The target is elongation factor Ts from an Actinomycetes bacterium.

Target sequence: MIDGYSHPPANKLGVLVQVRGGSDEIARKLAMHIAASPATRWIGREDVPEDVVTAEREIYTNSDEVQSKPEQAREKIVEGMLNKRFFAEQVLVDQPWIHETSKSVGEVLGEQGAEVLEFERLQLG

Starting binder, a minibinder: SSRRERLERLLQALEQSKGGEAVERLRIIRRYLRRPRPETIQAAFFVFNEDRPPLFLILRVRPSREAVREAERIVREIRRELGGRVRIELEIAR

A model of the two together, with the target as the first chain:
Amino acid sequence: MIDGYSHPPANKLGVLVQVRGGSDEIARKLAMHIAASPATRWIGREDVPEDVVTAEREIYTNSDEVQSKPEQAREKIVEGMLNKRFFAEQVLVDQPWIHETSKSVGEVLGEQGAEVLEFERLQLG
Amino acid sequence: SSRRERLERLLQALEQSKGGEAVERLRIIRRYLRRPRPETIQAAFFVFNEDRPPLFLILRVRPSREAVREAERIVREIRRELGGRVRIELEIAR
């Protein structure tokens, strides 16, 4: 959730991003989004290893929050938690767009004809 | 799929998209970005688009007149060395 307040300002952040399509403006906004979203680990859901998803689903399934619900409702609740707490946090295209949080990154990029192919953080010095 | 592997793929893609010296240009830019006081440039975003020729560099700059002037000097030097191979914009931090 909130790690930006503890992030030291003296640490220089470098980001290298490969984009296809879109405008310079959408590319600039995307770079800002990536910098503001330190939890991002993957670009799309297809990039997440299946064993990681399985492990996360198991955590939610075994939580007190889920175990307190009727058994027949648990799977749907767990999938909702997975979408909201895991995918929307760690998968770039599922994240709320910081410039308009009612839309996902994927929705905005799609509207602009843009695609993120890869990104990574690098040290500036 | 580690961070290192992702960076290696990105650097290879950068060379394929912008030519065989593109990684060296990135190194040159990073060298320039170390010259100002450490707090002047808070972040650097290197965006490359296979549909557009130049590397797009966005620099987030500390919100002070001194930092902006310092960043503008560095930008002029980068442009002198790399010319149209890079497009640079400054973004003043909040």

All structures and outcomes here are computed predictions, and none has been confirmed by experiment.

The starting binder is our baseline, and the first candidate changes it by R6->E + L26->V. In the binder's first helix, R6 lies against target E118 and E120 and forms a salt bridge with the latter, while L26, in the second helix, grazes target L16. The calculation disfavors the pair. Neither new residue keeps a steady contact, and binder R9 loses its salt bridge to target E118. Placing a negative charge beside target glutamates is a likely cause, though the smaller valine may contribute.

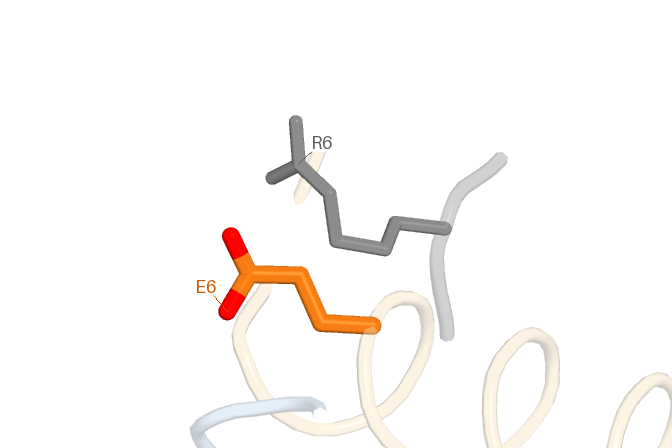
R6->E, with the old binder overlaid on the new pose and no target residue near enough to draw; in the close-ups, old side chains are gray, new ones orange and target residues blue. In every panel, a dashed line is a polar contact in that particular model; the text counts only contacts that most of the models share.

Next is L33->R + R34->S in the second helix, where the L33 backbone hydrogen-bonds to target K12 and R34 rests against target G125. This candidate is predicted to bind far worse. No reliable pose emerges, so there are no new contacts to interpret. An arginine near the target's lysine could be repelled, but the two replacements cannot be judged separately.

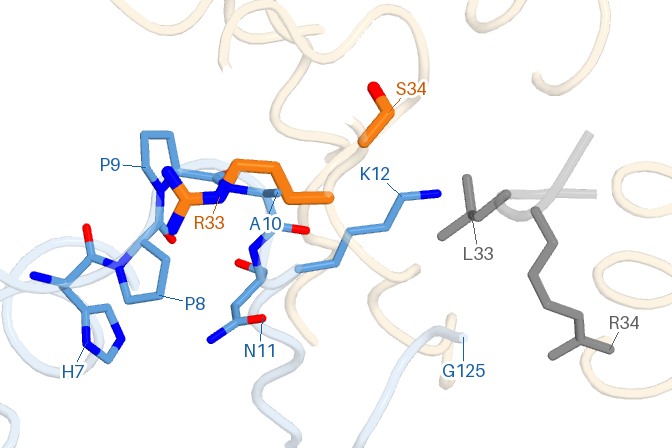
L33->R + R34->S overlaid on the baseline pose, near target H7 through K12 and G125.

F46->V concerns the binder's first strand, which pairs with a target strand. The F46 backbone hydrogen-bonds to target V15 and V17, and its ring meets target L16 and L124. The modelled interface deteriorates sharply. Valine keeps the backbone bonds and the L16 contact but no longer reaches L124, and nearby binder F48 loses packing too. Strand pairing evidently needs the support of a side chain large enough to cover these leucines.

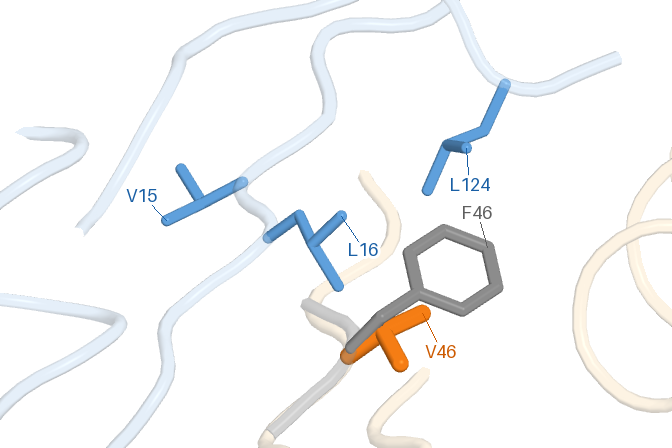
F46->V with target V15, L16 and L124.

Back in the first helix, consider R9->I + L10->I. R9 forms a salt bridge with target E118, and L10 sits among target L16, Q18, E118, F119 and E120. The pair is expected to reduce affinity. The pose shifts, I9 has no steady partner, and I10 only brushes target L16 and E120. Both the lost charge and a poorer fit of isoleucine, which branches close to the backbone, could be responsible.

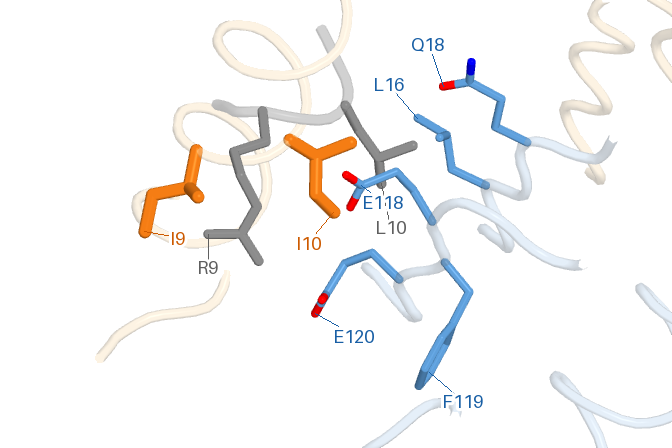
R9->I + L10->I with target L16, Q18 and E118 through E120.

F48->L alters a first-strand residue that touches target L16, V17 and Q18 and makes backbone bonds to V17 and V19. It is computed to be unfavorable. Leucine preserves those bonds but gives up side-chain contact with V17, and the binder's first helix loses some contacts with target E118 and E120. The broader ring probably fills this space better.

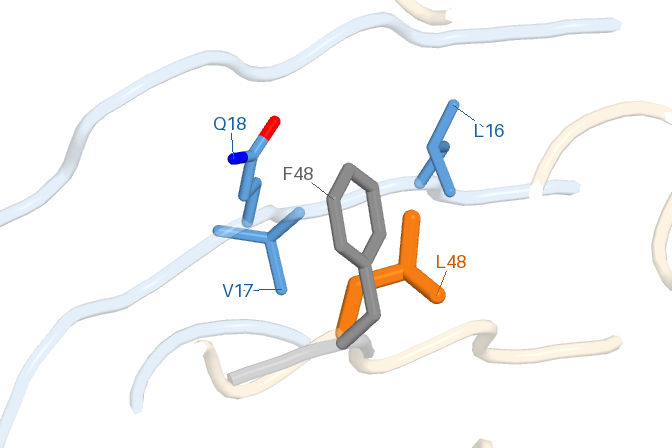
F48->L with target L16, V17 and Q18.

On the opposite face of that strand, F45->I replaces a ring lying against target V15 and the helix residues A31 and A35. The calculation strongly disfavors it. Isoleucine touches the same residues, and although binder R6 and R30 lose some packing elsewhere, the contacts do not explain so large an effect. Touching the same partners need not mean fitting them equally well.

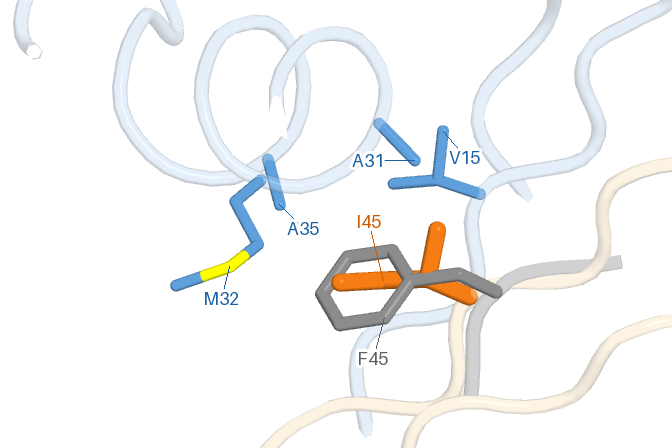
F45->I with target V15, A31, M32 and A35.

R3->K + V47->F combines a first-helix position, salt-bridged to target E120, with a first-strand position touching target V19. Predicted binding is much worse. The pose shifts, with K3 now by target G125 and F47 against target A27 and R28. The ring may be too bulky for the space beside the target helix, but the lost salt bridge is also a possible cause.

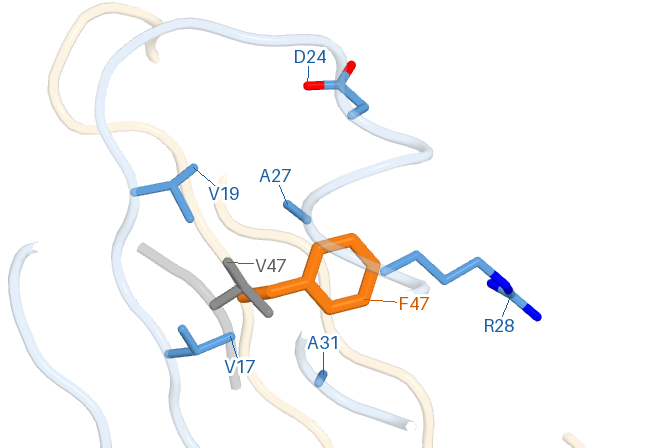
V47->F with target V17, V19, D24, A27, R28 and A31.

The following candidate is V47->I + P54->R. V47 again starts from its contact with target V19, while P54, in a loop, has no steady partner. The modelled interface improves. I47 nestles against target V17, A27 and A31, R54 forms a salt bridge with target D24, and binder F45 and I58 gain contact with target M32. One extra carbon plausibly fills the gap between the target's strand and helix, although the new charge pair may share the credit. Both replacements enter the baseline.

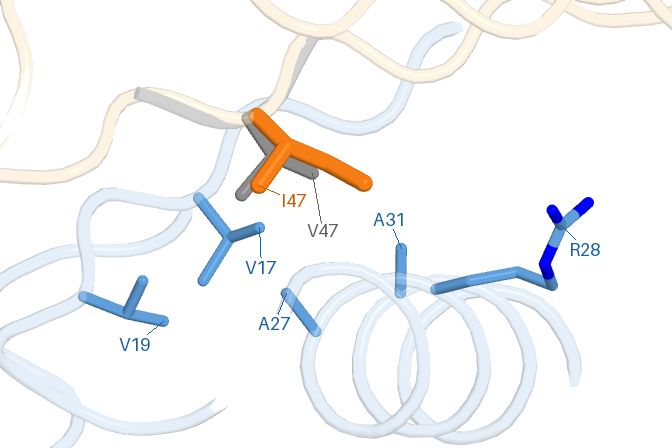
V47->I with target V17, V19, A27, R28 and A31.

L10->F acts on a first-helix residue that, in this baseline, touches target L16 and E118. The replacement is expected to enhance affinity. The ring spreads over target L16, V17, E118, F119 and E120, and farther along the helix binder A13 meets target E118 and S17 hydrogen-bonds to target Q18. A broad, flat side chain seems to seat the helix better on the target's sheet, even though the R54 salt bridge disappears. F10 is carried forward in the baseline.

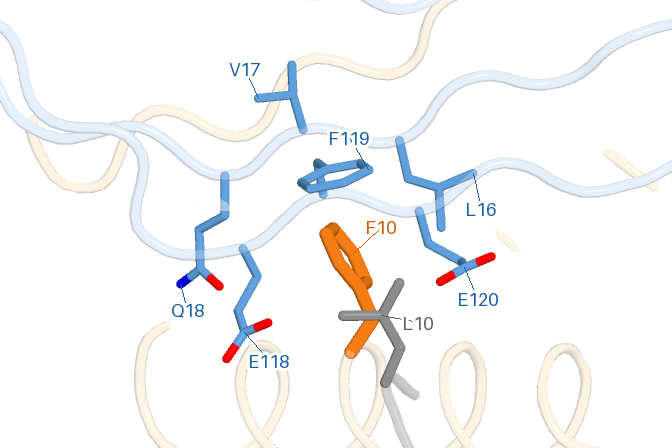
L10->F with target L16 through Q18 and E118 through E120.

F10->I + F56->E exchanges that ring along with one in the binder's second strand, which lies against target D24 and R28. The result is computed to be highly unfavorable. I10 retains contact only with target E120, and E56 puts a negative charge close to target D24. Lost packing and charge repulsion probably both matter, in unknown proportions.

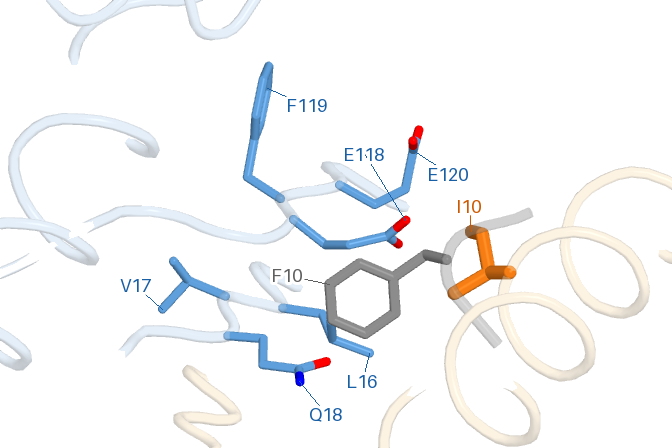
F10->I with target L16 through Q18 and E118 through E120.

One helical turn beyond F10, L14->F changes a residue in light contact with target Q18. This candidate is predicted to bind worse. F14 reaches target L16, but the pose shifts and binder F10 loses target V17 and E118. The added ring appears to win its contact at the expense of a better-placed neighbor.

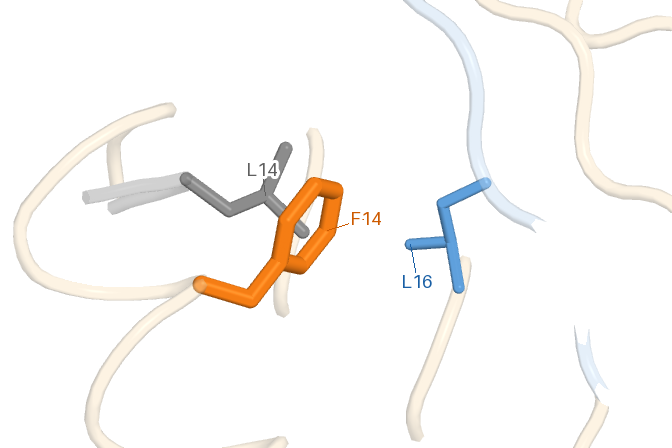
L14->F and target L16, with the old binder overlaid on the new pose.

L7->I is a replacement at a first-helix position resting against target L122. The modelled interface is essentially as good as before. Isoleucine keeps that contact, suggesting that either hydrophobic shape serves here. The baseline retains leucine.

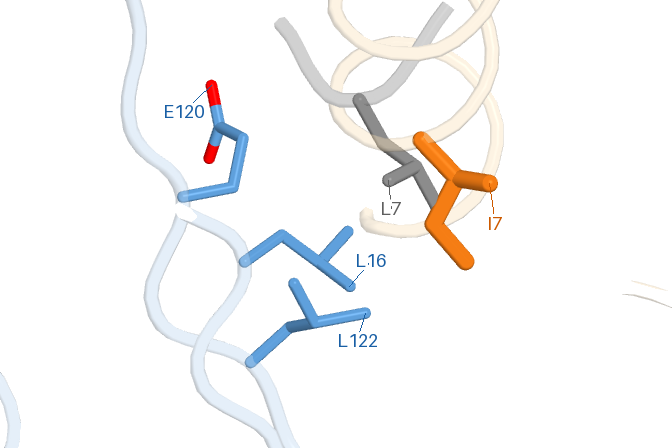
L7->I with target L16, E120 and L122.

The same exchange in the second helix, L26->I, involves a residue that only skims target L16. Expected affinity hardly changes. I26 makes fuller contact with L16, while the hydrogen bond from binder E50 to target Q18 is lost, as it is with L7->I. A gained contact does not guarantee a better design, and the baseline stands.

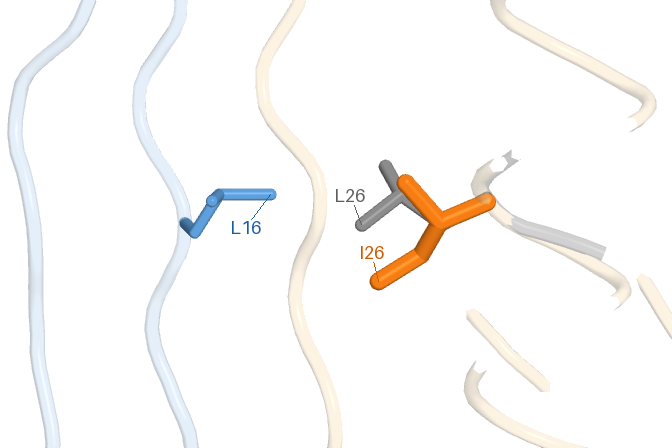
L26->I with target L16.

I47->E changes the first-strand side chain enclosed by target V17, A27 and A31. The calculation disfavors it heavily and finds no dependable placement for the binder. A carboxylate in this nonpolar niche would have to shed water without a compensating partner, which probably accounts for the result.

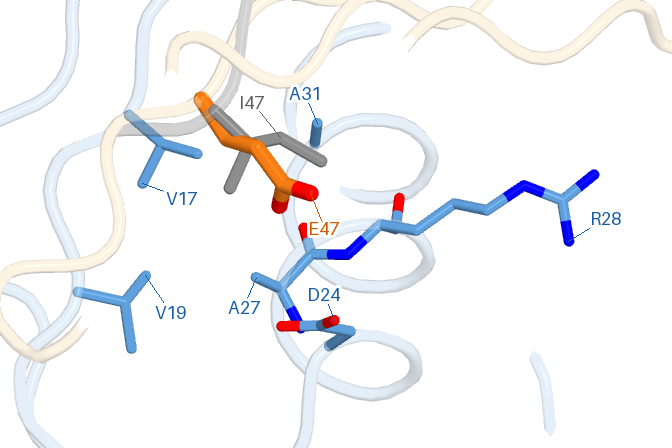
I47->E with target V17, V19, D24, A27, R28 and A31.

In R6->E + A13->L, both positions belong to the first helix, with R6 salt-bridged to target E120 and A13 against target E118. The modelled interface deteriorates. The pose shifts so that E6 lies by target L124 and hydrogen-bonds to the G125 backbone, L13 has no steady contact, and binder F10 trades target L16, V17 and E118 for G14, V15 and L122. Charge reversal or crowding by leucine could displace the helix. Both candidates containing E6 fare worse, but neither isolates it.

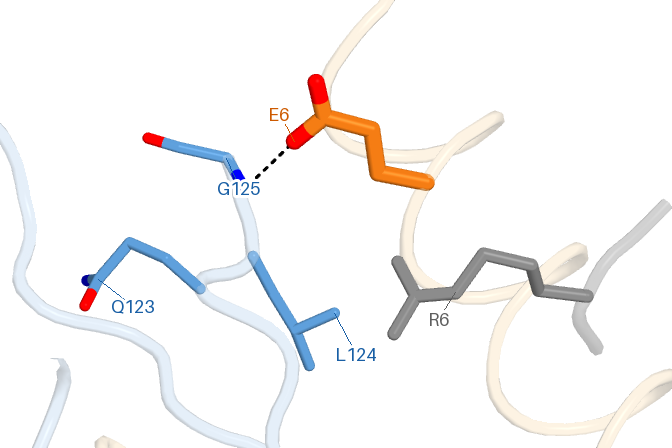
R6->E near target Q123, L124 and G125, with the old binder overlaid on the new pose.

I58->K replaces a second-strand residue that leans on target R28 and M32. It is expected to reduce affinity. Lysine loses that packing and brings its positive charge near R28, so repulsion and poorer coverage of the methionine are both reasonable explanations.

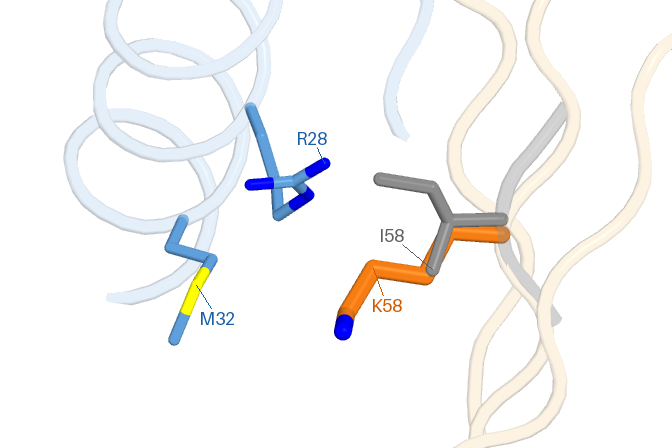
I58->K with target R28 and M32.

Now take L14->I + A44->V. L14, in the first helix, brushes target Q18, and A44, in the first strand, makes backbone bonds to target L13 and V15. The pair is computed to be about neutral. I14 settles against Q18 and V44 keeps the strand pairing. These modest changes seem to be accommodated, unlike the ring at position 14, but they are not carried forward.

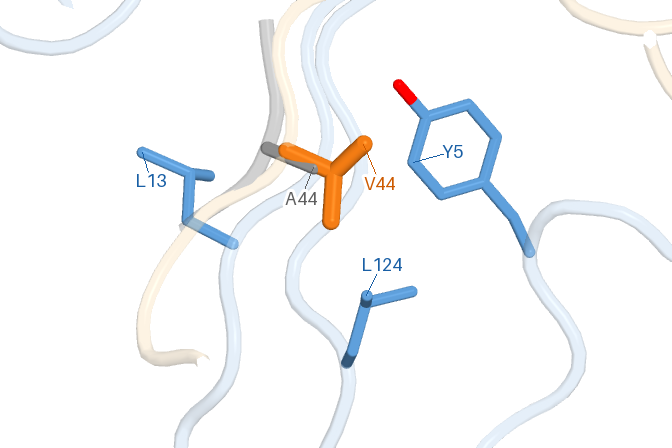
A44->V with target Y5, L13 and L124.

F10->Y + I47->D alters the helix residue covering target L16, V17 and E118 through E120, together with the strand residue facing target V17, A27 and A31. The candidate is predicted to bind far worse, and its position on the target cannot be established. Aspartate probably suffers the same burial penalty as glutamate at 47, so this says little about tyrosine at 10.

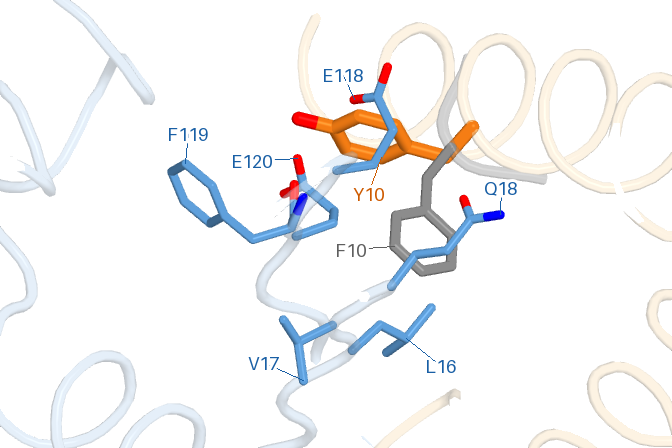
F10->Y overlaid on the baseline pose, with target L16 through Q18 and E118 through E120.

I41->A shortens a loop residue just before the binder's first strand, where isoleucine makes only glancing contact with target K12. The calculation disfavors it by a wide margin, and no trustworthy pose results. So slight a contact does not explain this. I41 may instead support the binder's own fold or help position the strand.

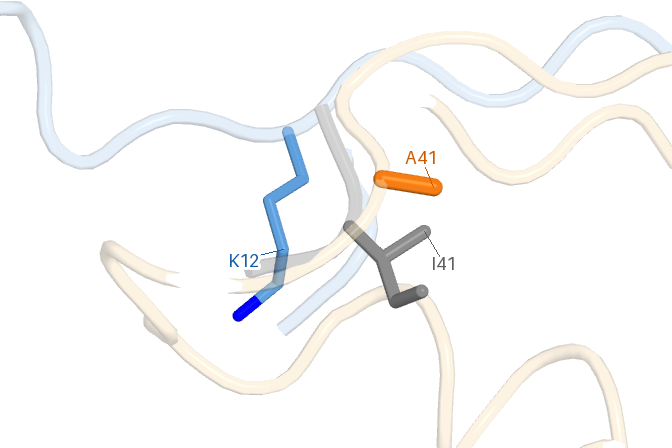
I41->A overlaid on the baseline pose, beside target K12.

The best design overall carries L10->F + V47->I + P54->R. Its interface is modelled with confidence, and it is predicted to bind better than the starting binder.

Final sequence: SSRRERLERFLQALEQSKGGEAVERLRIIRRYLRRPRPETIQAAFFIFNEDRPRLFLILRVRPSREAVREAERIVREIRRELGGRVRIELEIAR

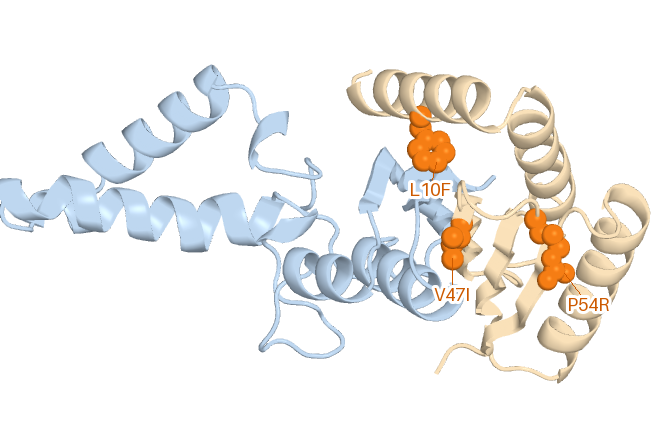
The whole final complex, with the target pale blue, the binder pale orange and the side chains that differ from the start as orange spheres.

For this target, the predictions favor a binder strand, spanning roughly residues 42 to 50, that pairs with the target backbone from L13 to V19 and carries well-fitted hydrophobic side chains on both faces. Phenylalanine is preferred over the smaller alternatives tried at binder positions 45, 46 and 48. Position 47 appears to suit a medium-sized nonpolar residue such as isoleucine, facing target V17, A27 and A31. In the first helix, phenylalanine at 10 gives the one individually demonstrated gain in the calculation, covering the target sheet around L16 and F119. Binder I58 against target M32 is worth keeping, as is I41 despite its minimal contact.

Around this core, the modelled interface pairs opposite charges: binder R3 and R6 with target E120, binder R52 and R87 with target D24, and binder E89 with target R28. Positions 7 and 26 tolerate isoleucine, and 14 and 44 together accept modest aliphatic changes. The predictions argue against an acid at 47, lysine at 58 and a ring at 14. With less certainty, because they were tried only in pairs, they also discourage glutamate at 6 or 56, isoleucine at 10, a ring at 47 and the joint replacement of L33 and R34.